# Design review: a 63-residue minibinder against an IS116/IS110/IS902 transposase domain

The target is the transposase IS116/IS110/IS902 C-terminal domain-containing protein from Opitutaceae bacterium TSB47; the sequence shown may be only one domain of it.

Target sequence: MLRELLQAREALVEALKHEANQAEHATGLPLLEGLTAARRALLERHIKQIGAEMERVIAADRDLADRAARCAQVQGVGPVTTAAVLALMPELGSLEKRQAAALLGVAPLPNQSGTCDKSRHIEGGRHRLRKTVYMAALSAARHNPVLCAFYQRLRARGKPVKVALSALMRKLIELLYLLLKYPNSSLAR

Starting design, the binder: MTWVELAIRIFKNIVEKGNIDGDEIKDLEDALLWFASDDDDDDDRKEFEKKMKEFLAKYKKKR

Predicted structure:
């Protein structure tokens, strides 16, 4: 259920992005501009409704709610990022210490499986999680003092923006890994 | 607070509150060392290693 809600939300977000791109090339025709505005408003409303349902689904399951609360300790990690982690990489807290970052950056290693659409679908799921974690890293670079300072230090050393953000994404997923693996890994003093 | 200081806080919280054994402490040490290590900065790794060893020395004396 959570994964399906996330996929539906992602599709609407992509549609909204396409509507915004189309608006840059507006013709000036009042009917067409009005229809575009109406579609964007509808997409925004549906995205919000699905987001609320994802939060409700998480809150209704004690294990999901506990894991979500652990993720929410990280400033820059909101409900959408939390839902993506829980839906797309539910095994994150059960992985070995180095696997989480590797899986985020590369496709999962197939275990004796041949060419299977399930294996490609799983790889696609981690690619989707990486996209979501990238957006969380952008937010953290602005709003999380610890992660902002980390990002700024890399930038001050001359690292390109993409390199610094990739490093921040890795730190973010590793932090979530620790919080999910160790229940007593509170960020509080 | 720096990234290394955050890593140390996480380590202390898990060890003090998690009631973990010596093998689990070694696994956590390795995970946090990798977590604290940046591809770009050996100084963070050295600082984390130093502070972690200081904490463990004090923790073992209390036990």

Structures and outcomes alike come from a structure prediction model, and no assay has tested any of them.

The site on the target is mostly helical. One helix supplies V146, L147, F150, R153 and R157, another supplies K171, E174, L175, Y177, L178 and K181, and K97 sits on a third. The chain end, N184 to R189, runs alongside as a loop. The surface is therefore greasy in the middle and largely basic around it, with E174 as an acidic exception. In the starting design, binder helix 1 (W3 to K17) lies against the chain end and V146, helix 2 (L28 to F35) covers K97 and the L175/L178 face, and an acidic loop leading into helix 3 faces the target's arginines and lysines.

1. Mutant 1 carries two substitutions, R9Q and D30E. Binder R9, in helix 1, hydrogen-bonds to the backbone of target L187 and lies against target R189, a neighbor of like charge. D30, in helix 2, is only marginally near target K97. Predicted affinity is essentially unchanged, and the working design stays as it is. Q9 keeps its contact with R189 but loses the hydrogen bond, while E30 sits much as D30 did. Easing the repulsion at R189 may offset the lost bond.

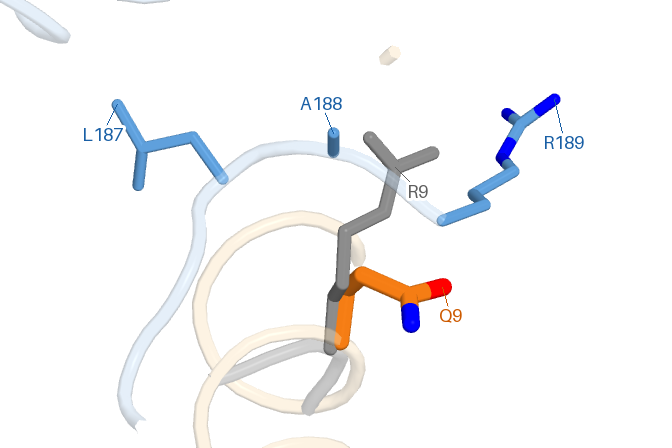
R9Q beside target L187, A188 and R189, with the old side chain in gray, the new one in orange and the target's residues in blue. Here and below, any dashes link polar atoms that lie close in one sampled model; the text follows the consensus of the predictions, so the two can differ.

2. Mutant 2 combines L6Y and N13S, both in helix 1. L6 touches only target V146. N13 hydrogen-bonds to the backbone of target S186 and A188. Predicted binding is stronger, so both substitutions are carried forward. Y6 reaches V146, L175 and L187 and hydrogen-bonds to target N144; S13 bonds to the backbone of N184 and S186. A plausible reason is that tyrosine offers both a broad ring and a polar group where leucine has only grease, but the pair was not separated.

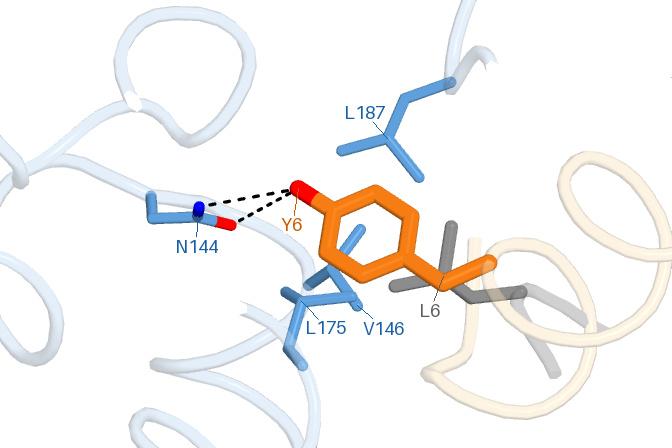
L6Y beside target N144, V146, L175 and L187.

3. Mutant 3 makes one substitution, W3L, at the start of helix 1. In the working design W3 rests on target F150 and the side chain of target K171. Predicted affinity increases, and L3 joins the working design. Leucine touches the same two residues. Elsewhere, D41 gains a salt bridge with target R153, W34 gains a backbone hydrogen bond to K171, and D40 loses its salt bridge with target K159. The smaller side chain may simply fit this edge better; the contacts at position 3 do not settle it.

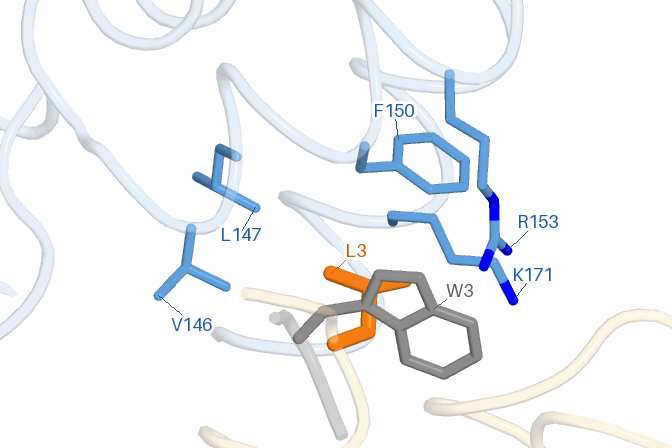
W3L beside target V146, L147, F150, R153 and K171.

4. Mutant 4 pairs R9D with D44A. R9 still bonds to the backbone of target L187 and touches L187 and R189, while D44, in helix 3, forms a salt bridge with target R153. Predicted binding is weaker, and neither substitution is kept. D9 touches only target A188, and A44 has no lasting contact with the target. Losing an ion pair with a basic residue is a likely part of the cost, though the share owed to each position is unknown.

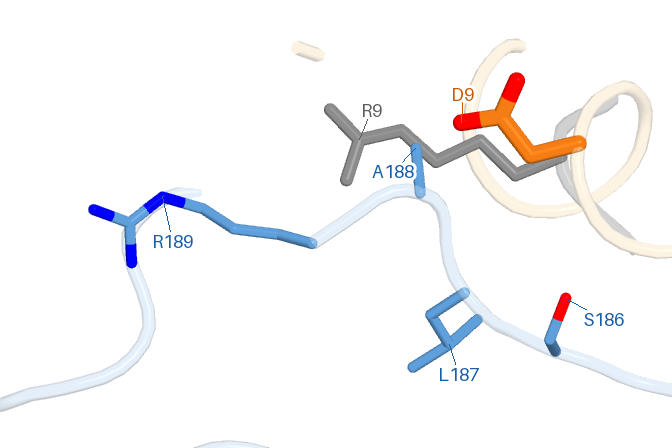
R9D beside target S186, L187, A188 and R189.

5. Mutant 5 places tryptophan at two positions, R9W and F35W. R9 has the contacts just described. F35, in helix 2, lies against target K171, E174, L175 and L178, and its backbone hydrogen-bonds to K171. The model predicts a decrease in affinity, and the working design stands. W35 keeps every F35 contact and adds a side-chain hydrogen bond to the K171 backbone; W9 touches L187 and A188 but loses the bond to L187. Y6 also loses its contacts with N144, L175 and L187. The bulk of the new rings may disturb helix 1, but which one matters is unresolved.

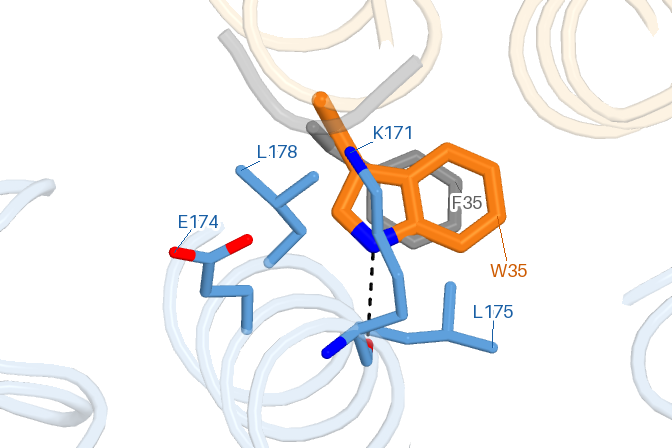
F35W beside target K171, E174, L175 and L178.

6. Mutant 6 is G18N alone, in the loop after helix 1. G18 makes no lasting contact with the target. Predicted binding becomes much weaker, and glycine stays. N18 does gain a hydrogen bond to the backbone of target P183, and D38 gains a salt bridge with R153, while I10 trades target L179 for L175 and S13 loses S185. These contacts do not account for so large a drop. Glycine's unusual backbone freedom in a loop is one possible factor.

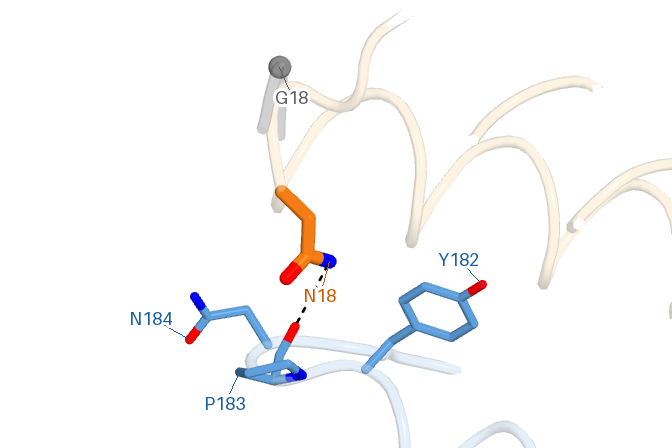
G18N beside target Y182, P183 and N184, with the old binder laid onto the new pose.

7. Mutant 7 joins R9Y to I14V, both in helix 1. R9 bonds to the backbone of target L187 and touches L187 and R189; I14 touches target Y182 and S185. Predicted affinity decreases, so the working design is unchanged. Y9 still reaches L187 and R189 but without the hydrogen bond, and V14 keeps both of I14's contacts. The missing bond, a slightly smaller side chain at 14, or both could be responsible.

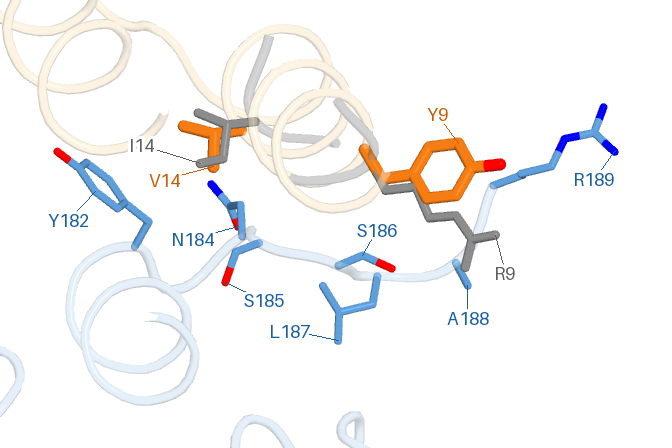
R9Y and I14V beside target Y182, N184, S185, S186, L187, A188 and R189.

8. Mutant 8 changes two neighbors in helix 2, D30E and A31D. D30 lies at the margin of target K97, and A31 has only slight contact with K97 and target L178. The prediction improves: binding is stronger, and both substitutions enter the working design. E30 remains marginal. D31 forms salt bridges with target K97 and K181, hydrogen-bonds to target Y182, and touches L178. An acid between two lysines is a natural match in charge, which makes A31D the likelier contributor, although D30E came with it.

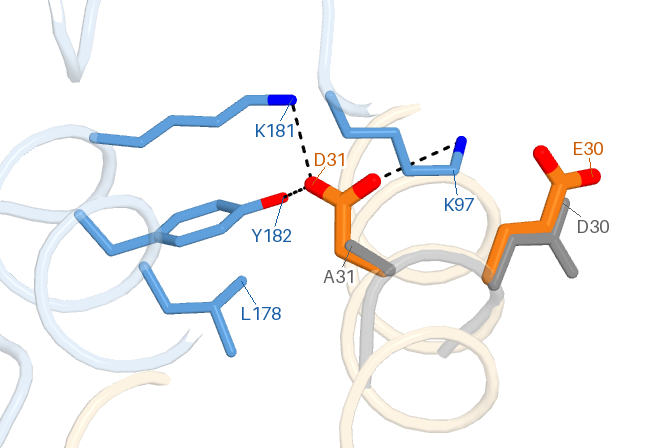
A31D and D30E beside target K97, L178, K181 and Y182.

9. Mutant 9 returns to G18N, now on the updated working design. G18 again has no lasting contact with the target. Predicted affinity decreases, and the substitution is dropped. N18 hydrogen-bonds to target N184, but Y6 loses target L147 and I10 loses L178, while L32 gains L178. The new polar contact seems not to repay the small losses along helix 1.

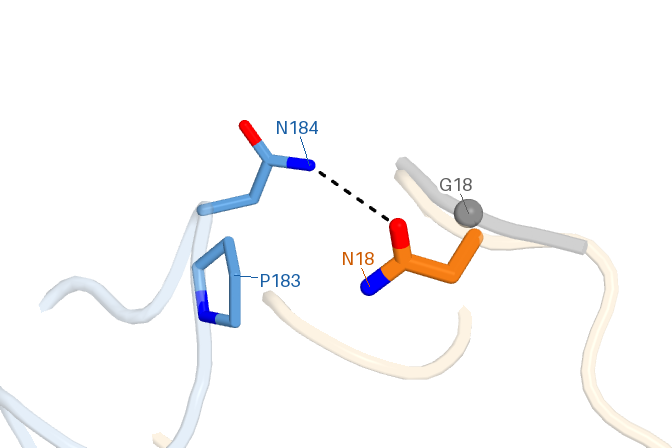
G18N beside target P183 and N184.

10. Mutant 10 adds W34I to G18N. W34, in helix 2, spreads over target K97, E174, Y177 and L178; G18 is as before. Predicted binding is much weaker, and the working design is retained. I34 touches only K97, though its backbone gains a hydrogen bond to K171. N18 reaches Y182 and N184, while Y6 loses its bond to N144. Isoleucine is probably too small to replace the broad indole, but G18N shares in this result.

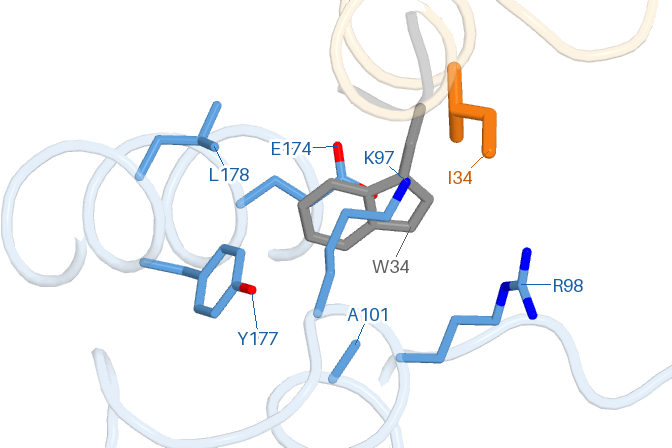
W34I beside target K97, R98, A101, E174, Y177 and L178.

11. Mutant 11 combines I10L with G18N. I10, in helix 1, sits among target L178, L179 and L187, and G18 touches nothing for long. Predicted affinity is about the same, so the working design does not change. L10 keeps L178 and L187 but gives up L179. N18 bonds to N184 and to the P183 backbone, and D38 exchanges its salt bridge with K171 for ones with R153 and R157. The added ion pairs may offset losses elsewhere; G18N is evidently not costly in every setting.

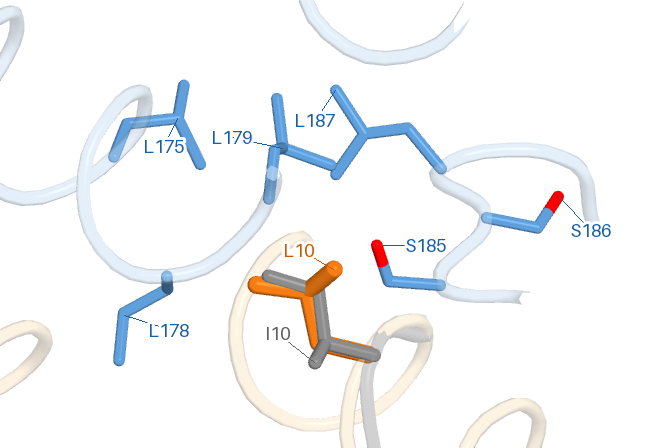
I10L beside target L175, L178, L179, S185, S186 and L187.

12. Mutant 12 tests D31E by itself. D31 bridges target K97 and K181, hydrogen-bonds to Y182 and touches L178. Predicted binding is weaker, and aspartate remains. E31 keeps the salt bridge with K181 and the bond to Y182, and gains a bond to target Y177, but it loses the bridge to K97. W34 also loses L178. The acid's charge is the same, so the extra length, which goes with giving up one lysine, is the likely fault.

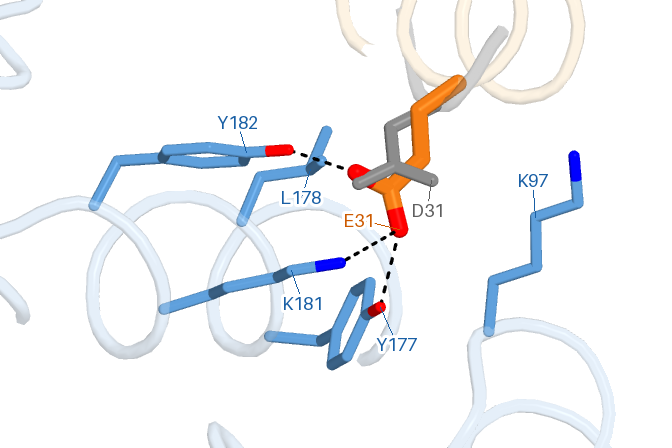
D31E beside target K97, Y177, L178, K181 and Y182.

13. Mutant 13 sets R9D beside G18N. R9 holds the L187 backbone and touches L187 and R189; G18 has no lasting partner. Predicted affinity falls sharply, and both substitutions are discarded. D9 touches only A188. N18 bonds to N184, K17 gains a bond to S186, and Y6 loses both N144 and L147. Aspartate's shorter side chain probably gives up R9's reach, with G18N a possible second cost.

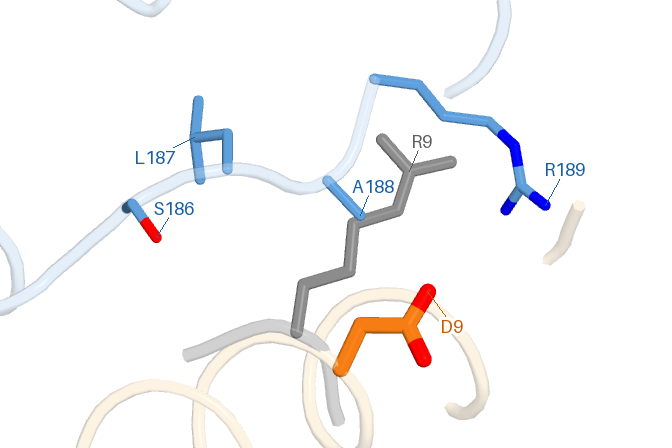
R9D beside target S186, L187, A188 and R189.

14. Mutant 14 pairs S13Y with W34E. S13 hydrogen-bonds to the backbone of target N184 and S186, and W34 covers K97, E174, Y177 and L178. The predicted loss of affinity is large, and the working design holds. Y13 touches N184, S185 and S186 without those bonds. E34 gains a salt bridge with K97 but sits near the like-charged E174 and no longer meets Y177 or L178. One ion pair probably cannot replace the lost aromatic surface, though S13Y may contribute.

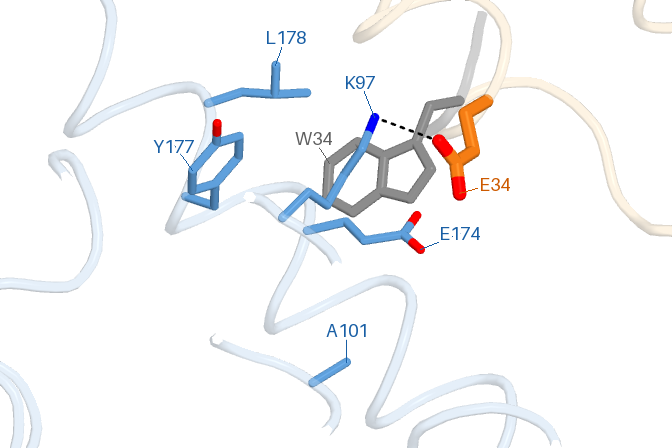
W34E beside target K97, A101, E174, Y177 and L178.

15. Mutant 15 couples G18N with L32V. L32, in helix 2, has only a slight contact with target L178, and G18 has none that lasts. Predicted binding is far weaker, so neither is adopted. V32 actually makes firmer contact with L178, and N18 touches N184. Meanwhile Y6 loses N144 and L147, and R9 loses its bond to the L187 backbone. The damage appears in helix 1, away from V32, and the contacts do not show which substitution causes it.

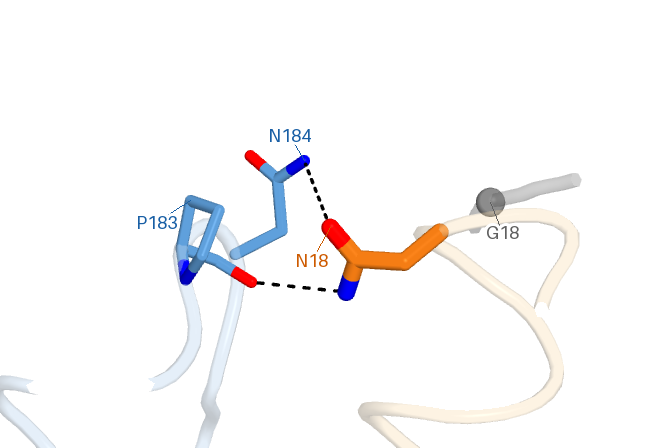
G18N beside target P183 and N184.

16. Mutant 16 brings together Y6W and D44I. Y6 hydrogen-bonds to N144 and touches V146, L147, L175 and L187; D44 forms a salt bridge with R153. Predicted affinity decreases, and the working design is kept. W6 retains the greasy contacts and still touches N144, but not through a hydrogen bond. I44 has no lasting target contact. Both changes give up a polar or charged interaction, which may explain the loss without dividing it.

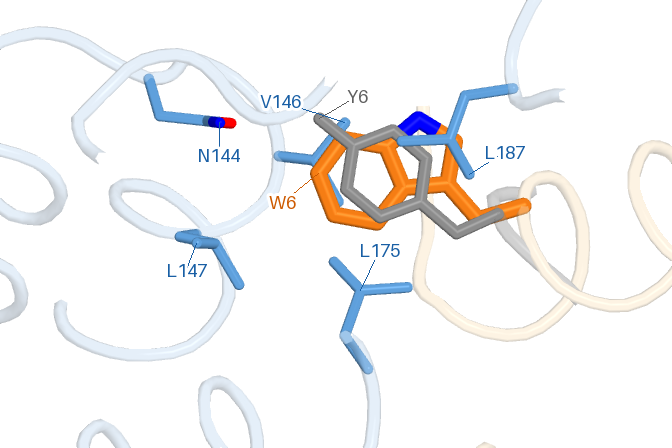
Y6W beside target N144, V146, L147, L175 and L187.

17. Mutant 17 consists of S13K and L28V. S13 bonds to the backbone of N184 and S186, and L28, in helix 2, rests on target Y182. The model predicts much weaker binding, and the working design survives intact. K13 is left with a slight contact to N184, and V28 with a slight one to Y182. D41 also loses its salt bridge with R153. Lysine is long and charged where a small polar group had fitted, a plausible cause alongside the trimmed L28.

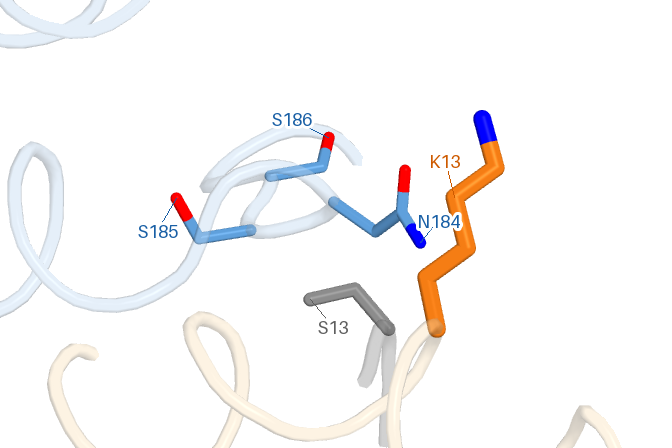
S13K beside target N184, S185 and S186.

18. Mutant 18 is R9E alone. R9 bonds to the backbone of L187 and touches L187 and R189. Predicted binding is weaker, and arginine stays. E9 touches only A188, while Y6 loses L147 and I10 loses L178. Opposite charge to R189 does not help here, probably because the glutamate makes no contact with that residue.

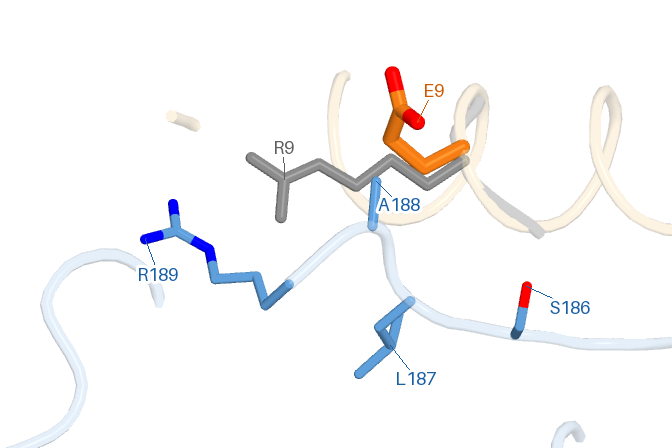
R9E beside target S186, L187, A188 and R189.

The best design overall is therefore the working design set by Mutant 8. It differs from the start by W3L, L6Y, N13S, D30E and A31D, and its predicted binding is far stronger than the starting design's, with a confidently modelled interface.

Final design, the binder: MTLVEYAIRIFKSIVEKGNIDGDEIKDLEEDLLWFASDDDDDDDRKEFEKKMKEFLAKYKKKR

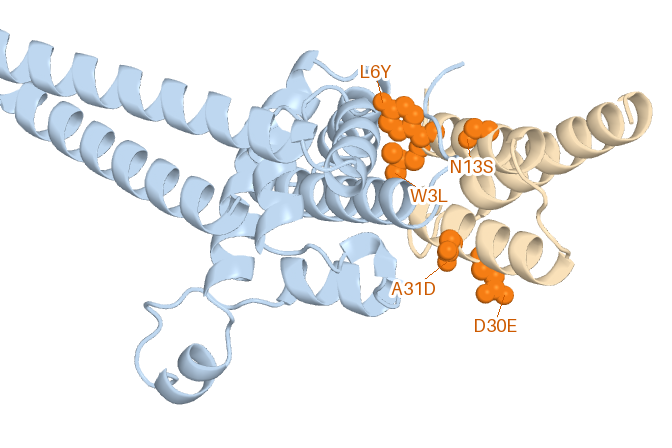
The whole final complex, with the target in pale blue, the binder in pale orange and the side chains that differ from the start as orange spheres.

What this target wants from a binder, as far as the predictions go, is a greasy core with well-placed polar and acidic groups around it. At position 6 they favor tyrosine, which meets V146, L147, L175 and L187 while bonding to N144; leucine and tryptophan fared worse, each in a paired change. At position 34 they favor a broad aromatic over K97, Y177 and L178, since both isoleucine and glutamate came with large losses, again in pairs. Position 3 prefers leucine to tryptophan, a result isolated by a single substitution.

Charge pays where it finds a partner. Position 31 favors a short acid between K97 and K181: aspartate beat glutamate directly, and its gain over alanine came alongside D30E. D44, facing R153, is worth keeping, though its loss was only seen in pairs. At position 9, arginine remains the safest choice. Glutamate alone was worse, aspartate, tyrosine and tryptophan were worse in combinations, and glutamine merely tied beside D30E.

Near N184 to S186, position 13 favors a small polar side chain; tyrosine and lysine both accompanied large losses. Glycine is the cautious choice at 18, because asparagine alone was worse twice, though it cost nothing overall beside I10L. The things to avoid are acids at position 9, bulk or charge at 13, and trading the aromatic at 34 for a single ion pair.